The target is a putative Fis-like DNA-binding protein from Pseudomonadota.

Target sequence: MSECSASPDSTLNGDVKQALLRYFDSLEGQDPINLYNMFLGEVERPLLEFVMAHTRGNQSHAAAILGLNRATLRKKLKLYQLL

Starting minibinder: GEEEEGEELSEEQLAEAAAIAAELAEKAETAEDFAAALKELRKDPKYTFRKKLKTFSYFATYMILKMMEEGDEEAVEQILGYGLIFFLDLLASQ

In silico complex, binder last:
């Protein structure tokens, strides 16, 4: 069966699912806390910090760079206490 | 008091992590290159958990900015997916 049958798009999704299964198995019956925000914070926080430093605190400019509207950016900055 | 600092990275260690990540991001041209580099980072016994995590954090940030500048939204999504795999595997190995 030379079917690595999975479509290209579903291959990454499948790999993510397998990683989630491994991680949950490692918890031995415990539930993780804030998994989504833990991961998102590791990526989103340094991204926002970098762009805000680049724009010298100009939220409108930073929002344009990030492809976010200013209100959304402001909510995220509050979430990470970067205001 | 005397205190224990074993878990926090020094400013020098953070700068090193950022420099390593910048070099990795400069060499990586695709999301697959990003994934391959993360696989090597995860296996490298020279780095502590916190240094791997911080290097990943900077590396992912630089890659996302690079792919956004190139207008490659699909690559950005792939970087997030590969980053999540790395993050989960790193947590699971702790």
């Amino acid at each position: 069966m030379s079917e690595c049958s999975a479509s290209p798009d579903s291959t990454l999704n499948g790999d993510v699912k397998q990683a989630l299964l491994r991680y949950f198995d490692s918890l031995e019956g415990q539930d993780p806390i804030n998994l989504y925000n833990m991961f998102l914070g590791e990526v989103e926080r340094p991204l926002l910090e970098f762009v805000m430093a680049h724009t010298r605190g100009n939220q409108s400019h930073a929002a344009a760079i990030l492809g976010l509207n200013r209100a959304t950016l402001r909510k995220k900055l509050k979430l990470y206490q970067l205001l | 008091g005397e205190e224990e600092e074993g878990e926090e990275l020094s400013e020098e260690q953070l700068a090193e992590a950022a420099a390593i990540a910048a070099e990795l991001a400069e060499k990586a041209e695709t999301a697959e290159d990003f994934a391959a580099a993360l696989k090597e980072l995860r296996k490298d016994p020279k780095y502590t958990f916190r240094k791997k995590l911080k290097t990943f954090s900077y590396f992912a940030t630089y890659m996302i900015l690079k792919m956004m500048e190139e207008g490659d939204e699909e690559a950005v999504e792939q970087i997030l997916g590969y980053g999540l795999i790395f993050f989960l595997d790193l947590l699971a190995s702790q």

The structures and outcomes described here were computed rather than measured, so they are plausible but untested predictions.

## Trial 1: Position 82

Swapping tyrosine 82 to isoleucine, in the binder's helix 4, gave a design that underperformed the start in silico. Tyr82 had rested against the target's Leu12, and with isoleucine no reliable binding pose emerged. A shorter, branched side chain may have been a poor substitute for the broad ring.

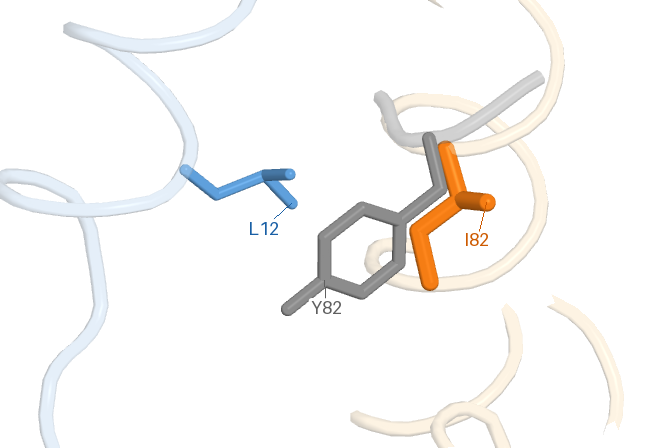
Tyrosine 82 to isoleucine beside the target's Leu12, with the old side chain gray, the new one orange and target residues blue. Here and below, any dashes link polar atoms that lie close in one sampled model; the text follows the consensus of the predictions, so the two can differ.

## Trial 2: Position 65

With leucine 65 to phenylalanine, in helix 3, the design roughly matched the start in silico. Leu65 had touched the target's Leu47 and Phe50, whereas the ring met Phe50, Val51 and His54. The binder's Met68 gained the target's Ile65, but its Ser57 lost a hydrogen bond to Glu42. These changes may have canceled out, and leucine stayed.

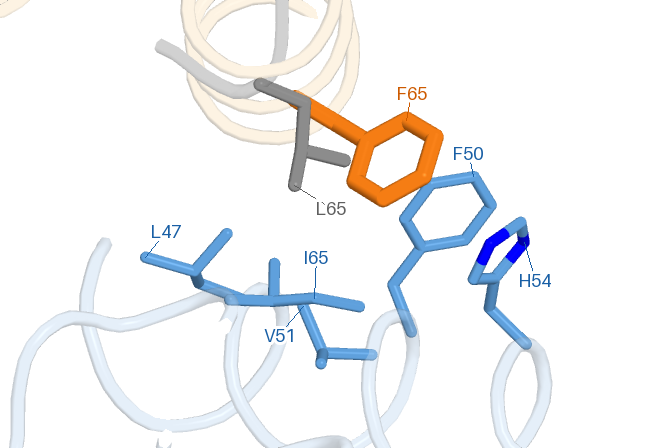
Leucine 65 to phenylalanine, with the target's Leu47, Phe50, Val51, His54 and Ile65.

## Trial 3: Position 61

Threonine 61 to glycine, in helix 3, outperformed the start by a wide margin in silico. Thr61 had pressed against the target's Pro46 and Leu47, while glycine only grazed these and Phe50. The binder's Tyr58 now reached Phe50, its Leu65 left Leu47, and its Glu74 no longer sat near the target's similarly charged Asp9.

Removing the side chain probably let the helices settle together more comfortably. This became the best design so far.

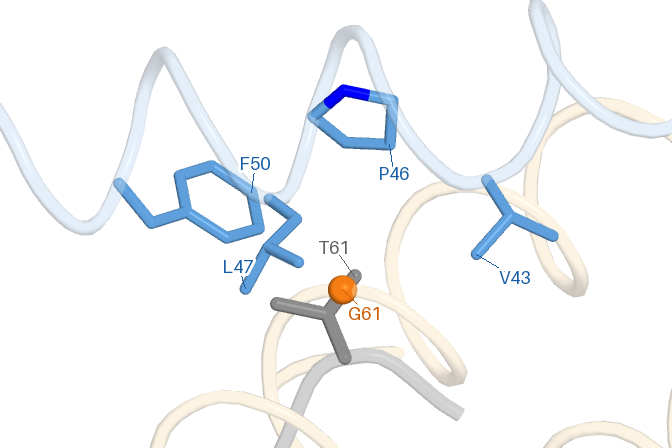
Threonine 61 to glycine, with the target's Val43, Pro46, Leu47 and Phe50.

## Trial 4: Positions 69 and 85

Glutamate 69 to tyrosine, in helix 3, came with isoleucine 85 to valine, in helix 4. The pair underperformed the best design so far in silico. Glu69 had hydrogen-bonded to the target's His54, but tyrosine found no lasting partner. Val85 kept isoleucine's contacts with the target's Asp15, Val16 and Ala19, though with less bulk. Either swap could have been responsible.

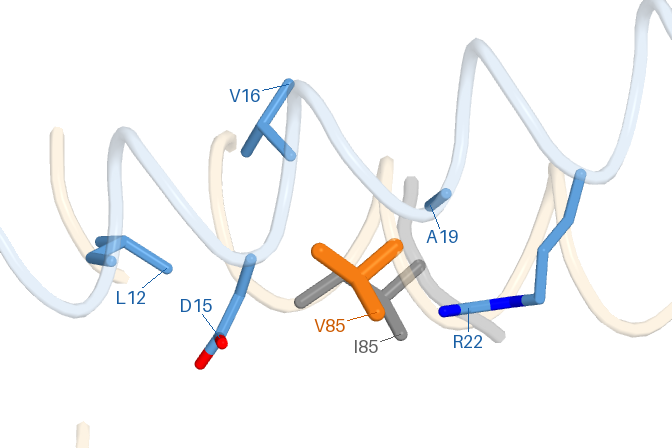
Isoleucine 85 to valine, with the target's Leu12, Asp15, Val16, Ala19 and Arg22.

## Trial 5: Position 75

Changing alanine 75 to glycine, in helix 4, left the design about level with the best so far in silico. Neither residue made steady contact with the target, which may explain the indifference. Elsewhere, the binder's Met68 gained the target's Leu47 and its Phe56 lost Phe39. Alanine was retained.

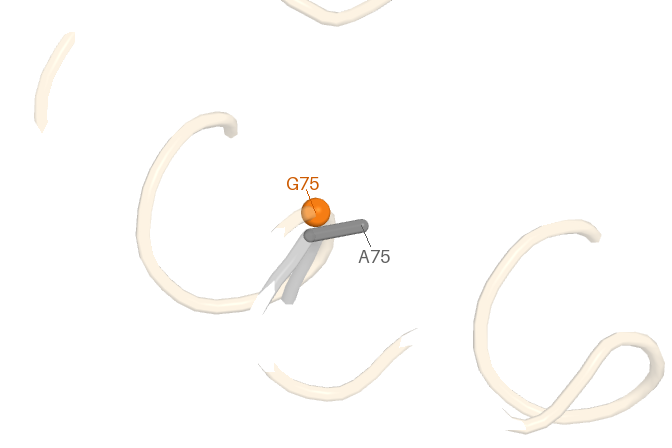
Alanine 75 to glycine, with no target residue near enough to be drawn.

## Trial 6: Position 88

After leucine 88 to proline, in helix 4, the design severely underperformed the best so far in silico. Leu88 had nestled among the target's Ala19, Leu20, Tyr23 and Leu35, and the variant could not be placed with confidence. Proline lacks the backbone hydrogen that a helix needs, so it probably distorted the helix as well as vacating this hydrophobic patch.

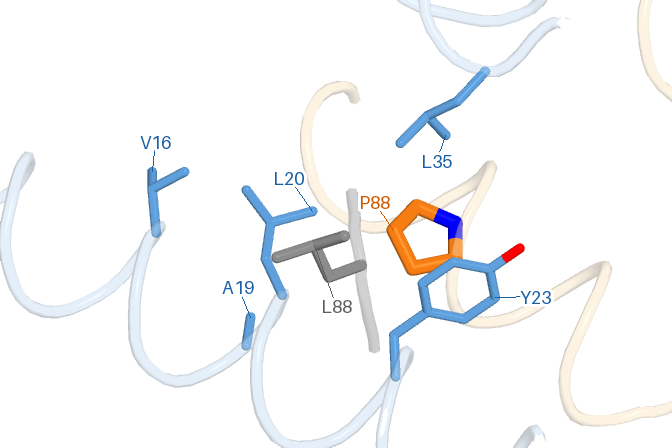
Leucine 88 to proline, with the target's Val16, Ala19, Leu20, Tyr23 and Leu35.

## Trial 7: Position 56

Phenylalanine 56 to tyrosine, in helix 3, greatly underperformed the best design so far in silico. Phe56 had lain against the target's Phe39 and Val43, but tyrosine yielded no dependable pose. The added hydroxyl may have lacked room, or a hydrogen-bond partner, among these nonpolar neighbors.

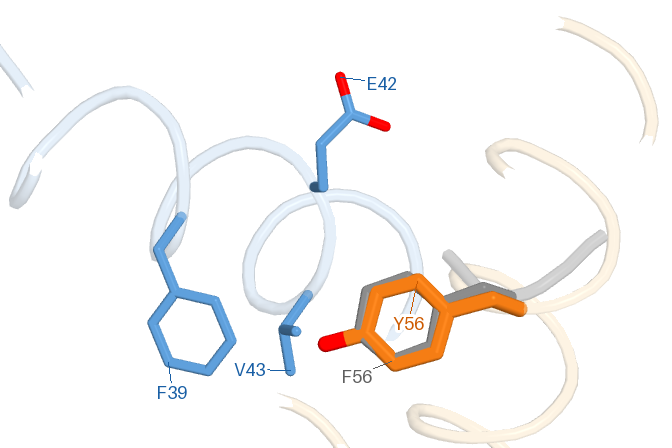
Phenylalanine 56 to tyrosine, with the target's Phe39, Glu42 and Val43.

## Trial 8: Positions 53 and 68

This trial combined leucine 53 to histidine with methionine 68 to leucine, both in helix 3. In silico, it heavily underperformed the best design so far. His53 still leaned on the target's Glu42, and Leu68 kept methionine's contact with Leu66 while adding Ile65. The contacts did not explain the drop or identify the swap behind it.

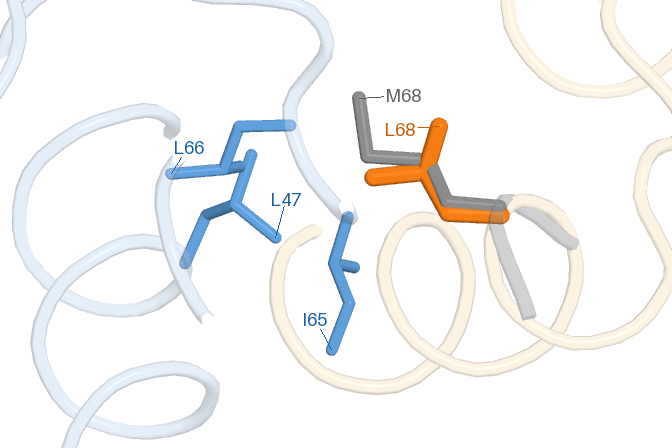
Methionine 68 to leucine, with the target's Leu47, Ile65 and Leu66.

## Trial 9: Position 68

On its own, methionine 68 to glutamate underperformed the best design so far by a large margin in silico. The side chain moved from the target's Leu66 to Ile65, while the binder's Phe56 lost Phe39 and its Leu65 lost Val51. A charge against this greasy surface would give up water without compensation, which likely contributed.

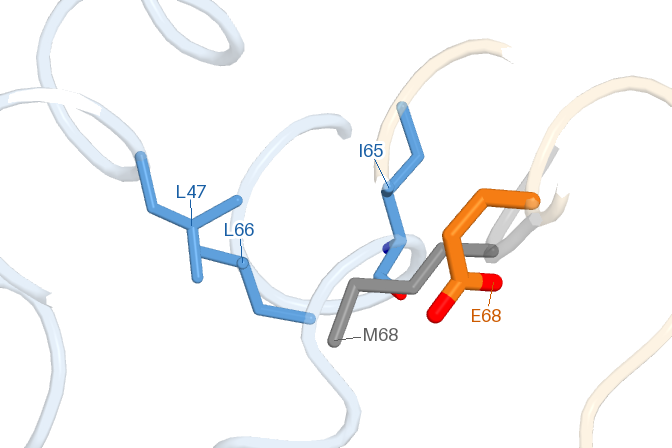
Methionine 68 to glutamate, with the target's Leu47, Ile65 and Leu66.

## Trial 10: Position 81

The design carrying glycine 81 to isoleucine, in helix 4, badly underperformed the best so far in silico. Glycine had just brushed the target's Leu12 and Val16. Isoleucine packed against Leu12, but the binder's Gln78 lost that same residue, its Ile85 lost Ala19 and its Leu65 lost Val51. The new bulk seemed to wedge the surfaces apart.

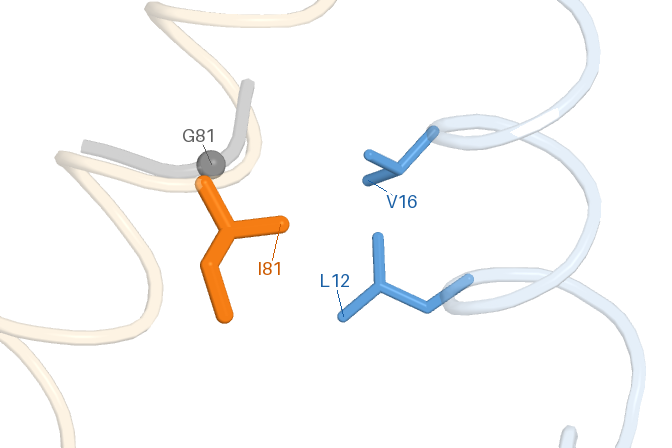
Glycine 81 to isoleucine, with the target's Leu12 and Val16.

## Trial 11: Position 69

Swapping glutamate 69 to methionine, in helix 3, produced a design that outperformed the best so far in silico. The hydrogen bond to the target's His54 gave way to packing against both His54 and Ile65. A flexible, nonpolar chain apparently suited this spot better than a charged one. Met69 joined Gly61 in the new best design so far.

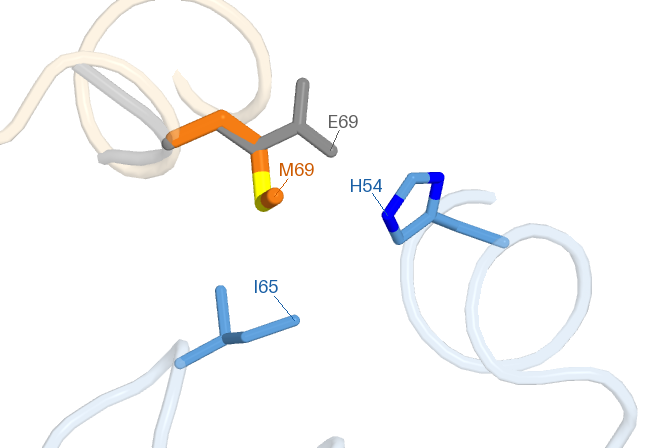
Glutamate 69 to methionine, with the target's His54 and Ile65.

## Trial 12: Positions 78 and 88

Glutamine 78 to serine and leucine 88 to phenylalanine, both in helix 4, together greatly underperformed the best design so far in silico. Serine scarcely reached the target's Leu12, which glutamine had covered. Phe88 kept leucine's partners, Ala19, Leu20, Tyr23 and Leu35. The binder's Ala60 gained the target's Val43, but its Lys54 lost a salt bridge to Glu42. The shorter serine, the bulkier ring or both may have spoiled the fit.

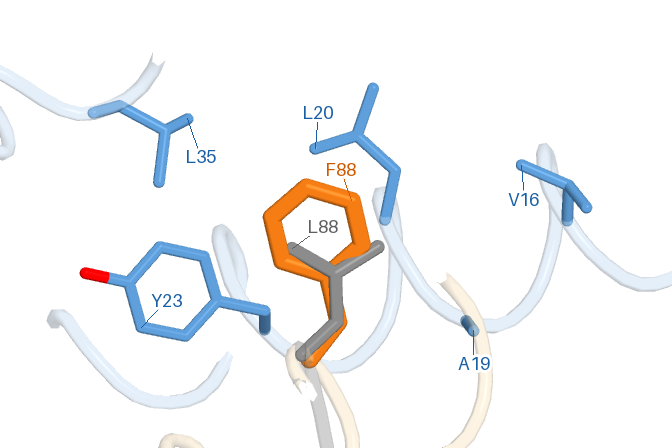
Leucine 88 to phenylalanine, with the target's Val16, Ala19, Leu20, Tyr23 and Leu35.

## Trial 13: Position 81

With glycine 81 to valine, the design underperformed the best so far in silico. Like isoleucine earlier, valine made firmer contact with the target's Leu12 than glycine had, and displaced the binder's Gln78 from it. The smaller side chain carried a milder penalty, consistent with a shortage of space.

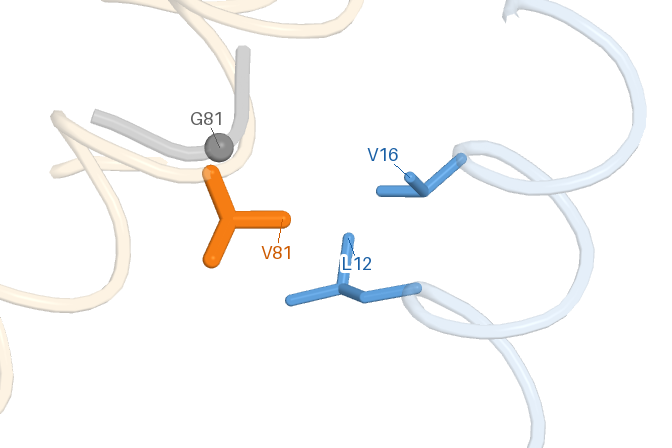
Glycine 81 to valine, with the target's Leu12 and Val16.

## Trial 14: Position 57

Serine 57 to phenylalanine, in helix 3, sharply underperformed the best design so far in silico. Serine's hydrogen bond to the backbone of the target's Glu42 was replaced by packing against Phe39, Glu42 and Val43.

Around it, the binder's Leu53 lost Glu42, Phe56 lost Val43 and Tyr58 shifted from Phe50 to Pro46, while Ala60 gained Val43 and Tyr62 gained Pro46. The ring appeared to unseat the helix, and the new contacts evidently did not compensate.

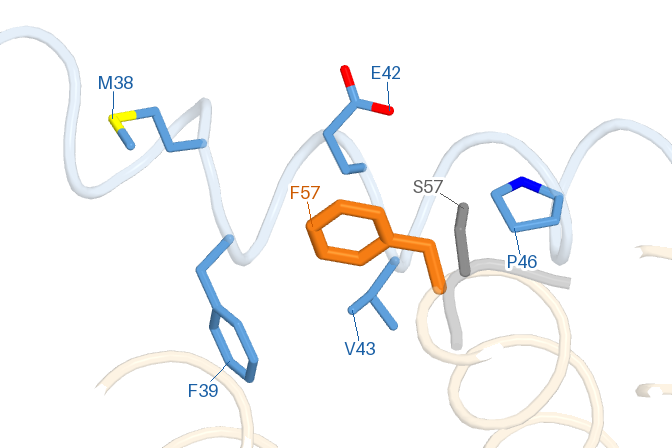
Serine 57 to phenylalanine, with the target's Met38, Phe39, Glu42, Val43 and Pro46.

## Trial 15: Position 53

In silico, leucine 53 to phenylalanine in helix 3 underperformed the best design so far by a long way. Both side chains rested on the target's Glu42, and the binder's Ala60 gained Val43, so the contacts offered no explanation. With the earlier histidine variant, it hinted that rings fit poorly here.

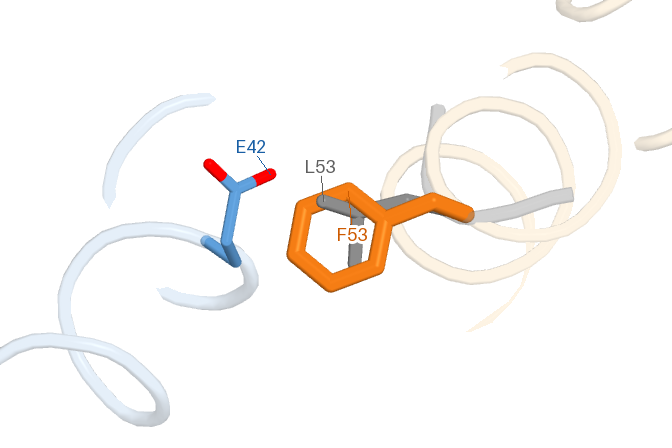
Leucine 53 to phenylalanine, with the target's Glu42.

## Trial 16: Positions 57 and 61

Serine 57 to glutamine was paired with glycine 61 to tyrosine in helix 3, and the result severely underperformed the best design so far in silico. No trustworthy pose remained. Ser57 had bonded to the backbone of the target's Glu42, and Gly61 had skimmed Pro46, Leu47 and Phe50. Both swaps added bulk where space seemed tight, but their effects could not be separated.

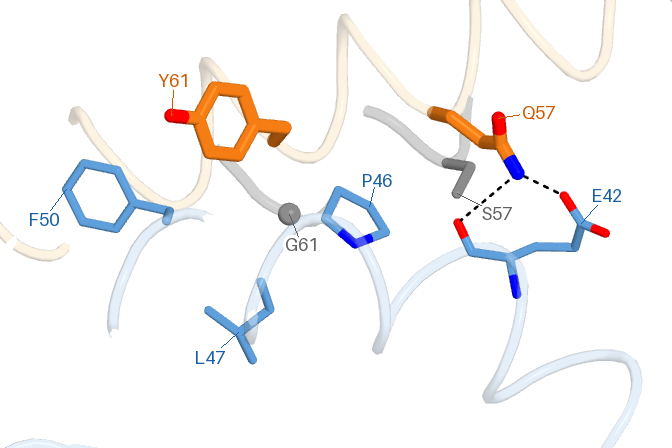
Serine 57 to glutamine and glycine 61 to tyrosine, with the target's Glu42, Pro46, Leu47 and Phe50.

## Trial 17: Positions 57 and 91

Together, serine 57 to asparagine in helix 3 and leucine 91 to phenylalanine in helix 4 heavily underperformed the best design so far in silico. Ser57 had held the backbone of the target's Glu42, and Leu91 had lain against Tyr23 and Met38. The variant's placement was uncertain, and either larger side chain might have disrupted the fit.

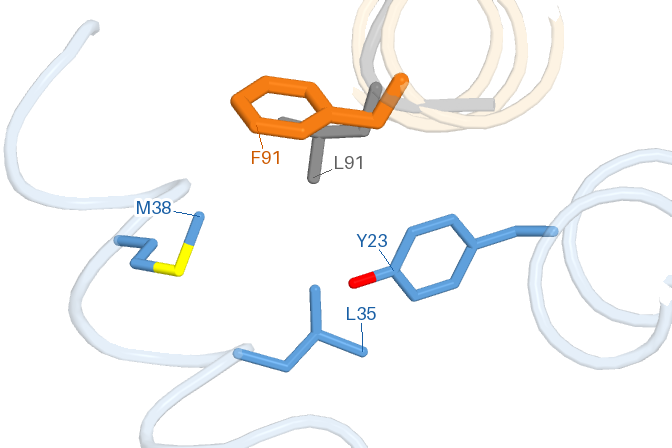
Leucine 91 to phenylalanine, with the target's Tyr23, Leu35 and Met38.

## Trial 18: Positions 17 and 18

Alanine 17 to leucine and alanine 18 to lysine, both in helix 1, jointly outperformed the best design so far in silico. Neither alanine had steadily touched the target, and nor did Leu17. Lys18 formed a salt bridge with the target's Glu49 and lay against Phe50.

Lysine's positive tip and hydrocarbon stem suit an acid beside a ring, although neither swap was tested alone. Both were carried forward.

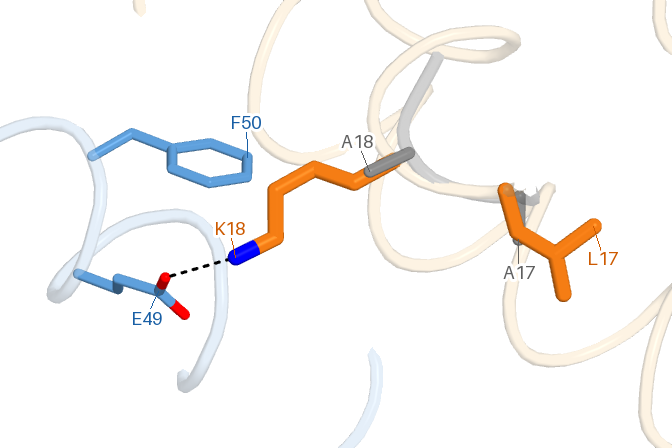
Alanine 18 to lysine and alanine 17 to leucine, with the target's Glu49 and Phe50.

## Trial 19: Positions 64 and 69

With isoleucine 64 to leucine and methionine 69 to lysine, both in helix 3, the design was on a par with the best so far in silico. Leu64 preserved the contact with the target's Leu47. Lys69 kept His54 but lost Ile65, and the binder's Leu84 lost Val16. Lysine's stem may have partly stood in for methionine. Neither swap was kept.

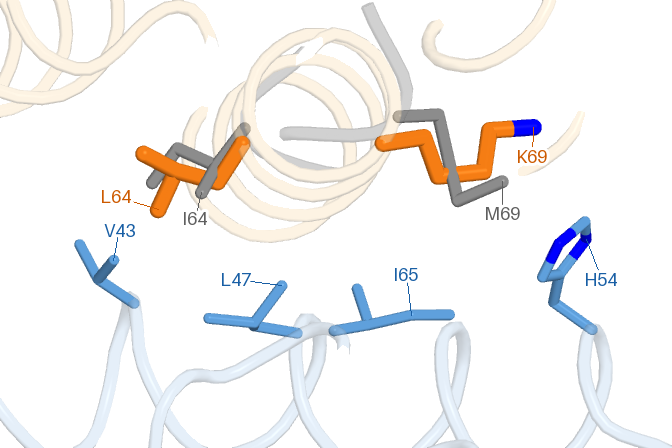
Methionine 69 to lysine and isoleucine 64 to leucine, with the target's Val43, Leu47, His54 and Ile65.

## What the target wants

The best design overall came from trial 18 and far outperformed the start in silico, with a confidently predicted interface. It carried threonine 61 to glycine, glutamate 69 to methionine, alanine 17 to leucine and alanine 18 to lysine.

Final minibinder: GEEEEGEELSEEQLAELKAIAAELAEKAETAEDFAAALKELRKDPKYTFRKKLKTFSYFAGYMILKMMMEGDEEAVEQILGYGLIFFLDLLASQ

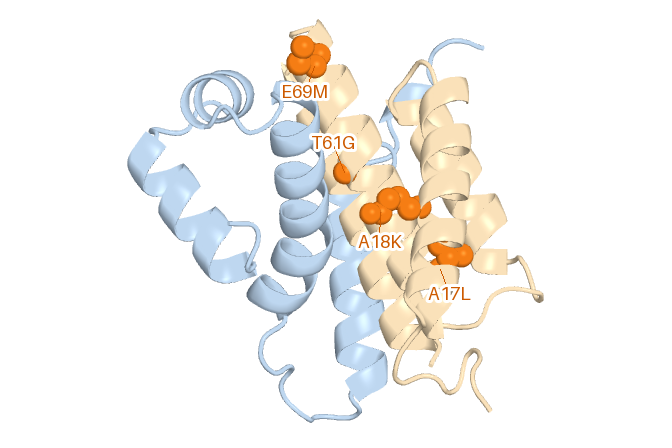
The final complex, with the target pale blue, the binder pale orange and side chains that differ from the start as orange spheres.

The predictions favored a mostly hydrophobic face built from the binder's helices 3 and 4. In helix 3, Phe56 covered the target's Val43, Ile64 met Leu47, and Tyr58, Tyr62 and Leu65 gathered around Phe50. Flexible methionines at 68 and 69 reached the target's Leu66, His54 and Ile65. In helix 4, Gln78 and Tyr82 covered the target's Leu12, while Leu84, Ile85, Phe87, Leu88, Leu91 and Ala92 spread over the patch that includes Val16, Ala19, Tyr23, Leu35, Met38 and Phe39.

Close approaches favored small binder residues: glycine at 61 and 81, and serine at 57 for its hydrogen bond to the backbone of the target's Glu42. The favored design also paired opposite charges, its Lys18 with the target's Glu49 and its Asp89 with Arg22.

The predictions argued against added bulk at binder positions 57, 61 and 81, phenylalanine at 53, a hydroxyl on Phe56, glutamate at 68, isoleucine at 82 and proline at 88. A new contact tended not to pay when it displaced its neighbors.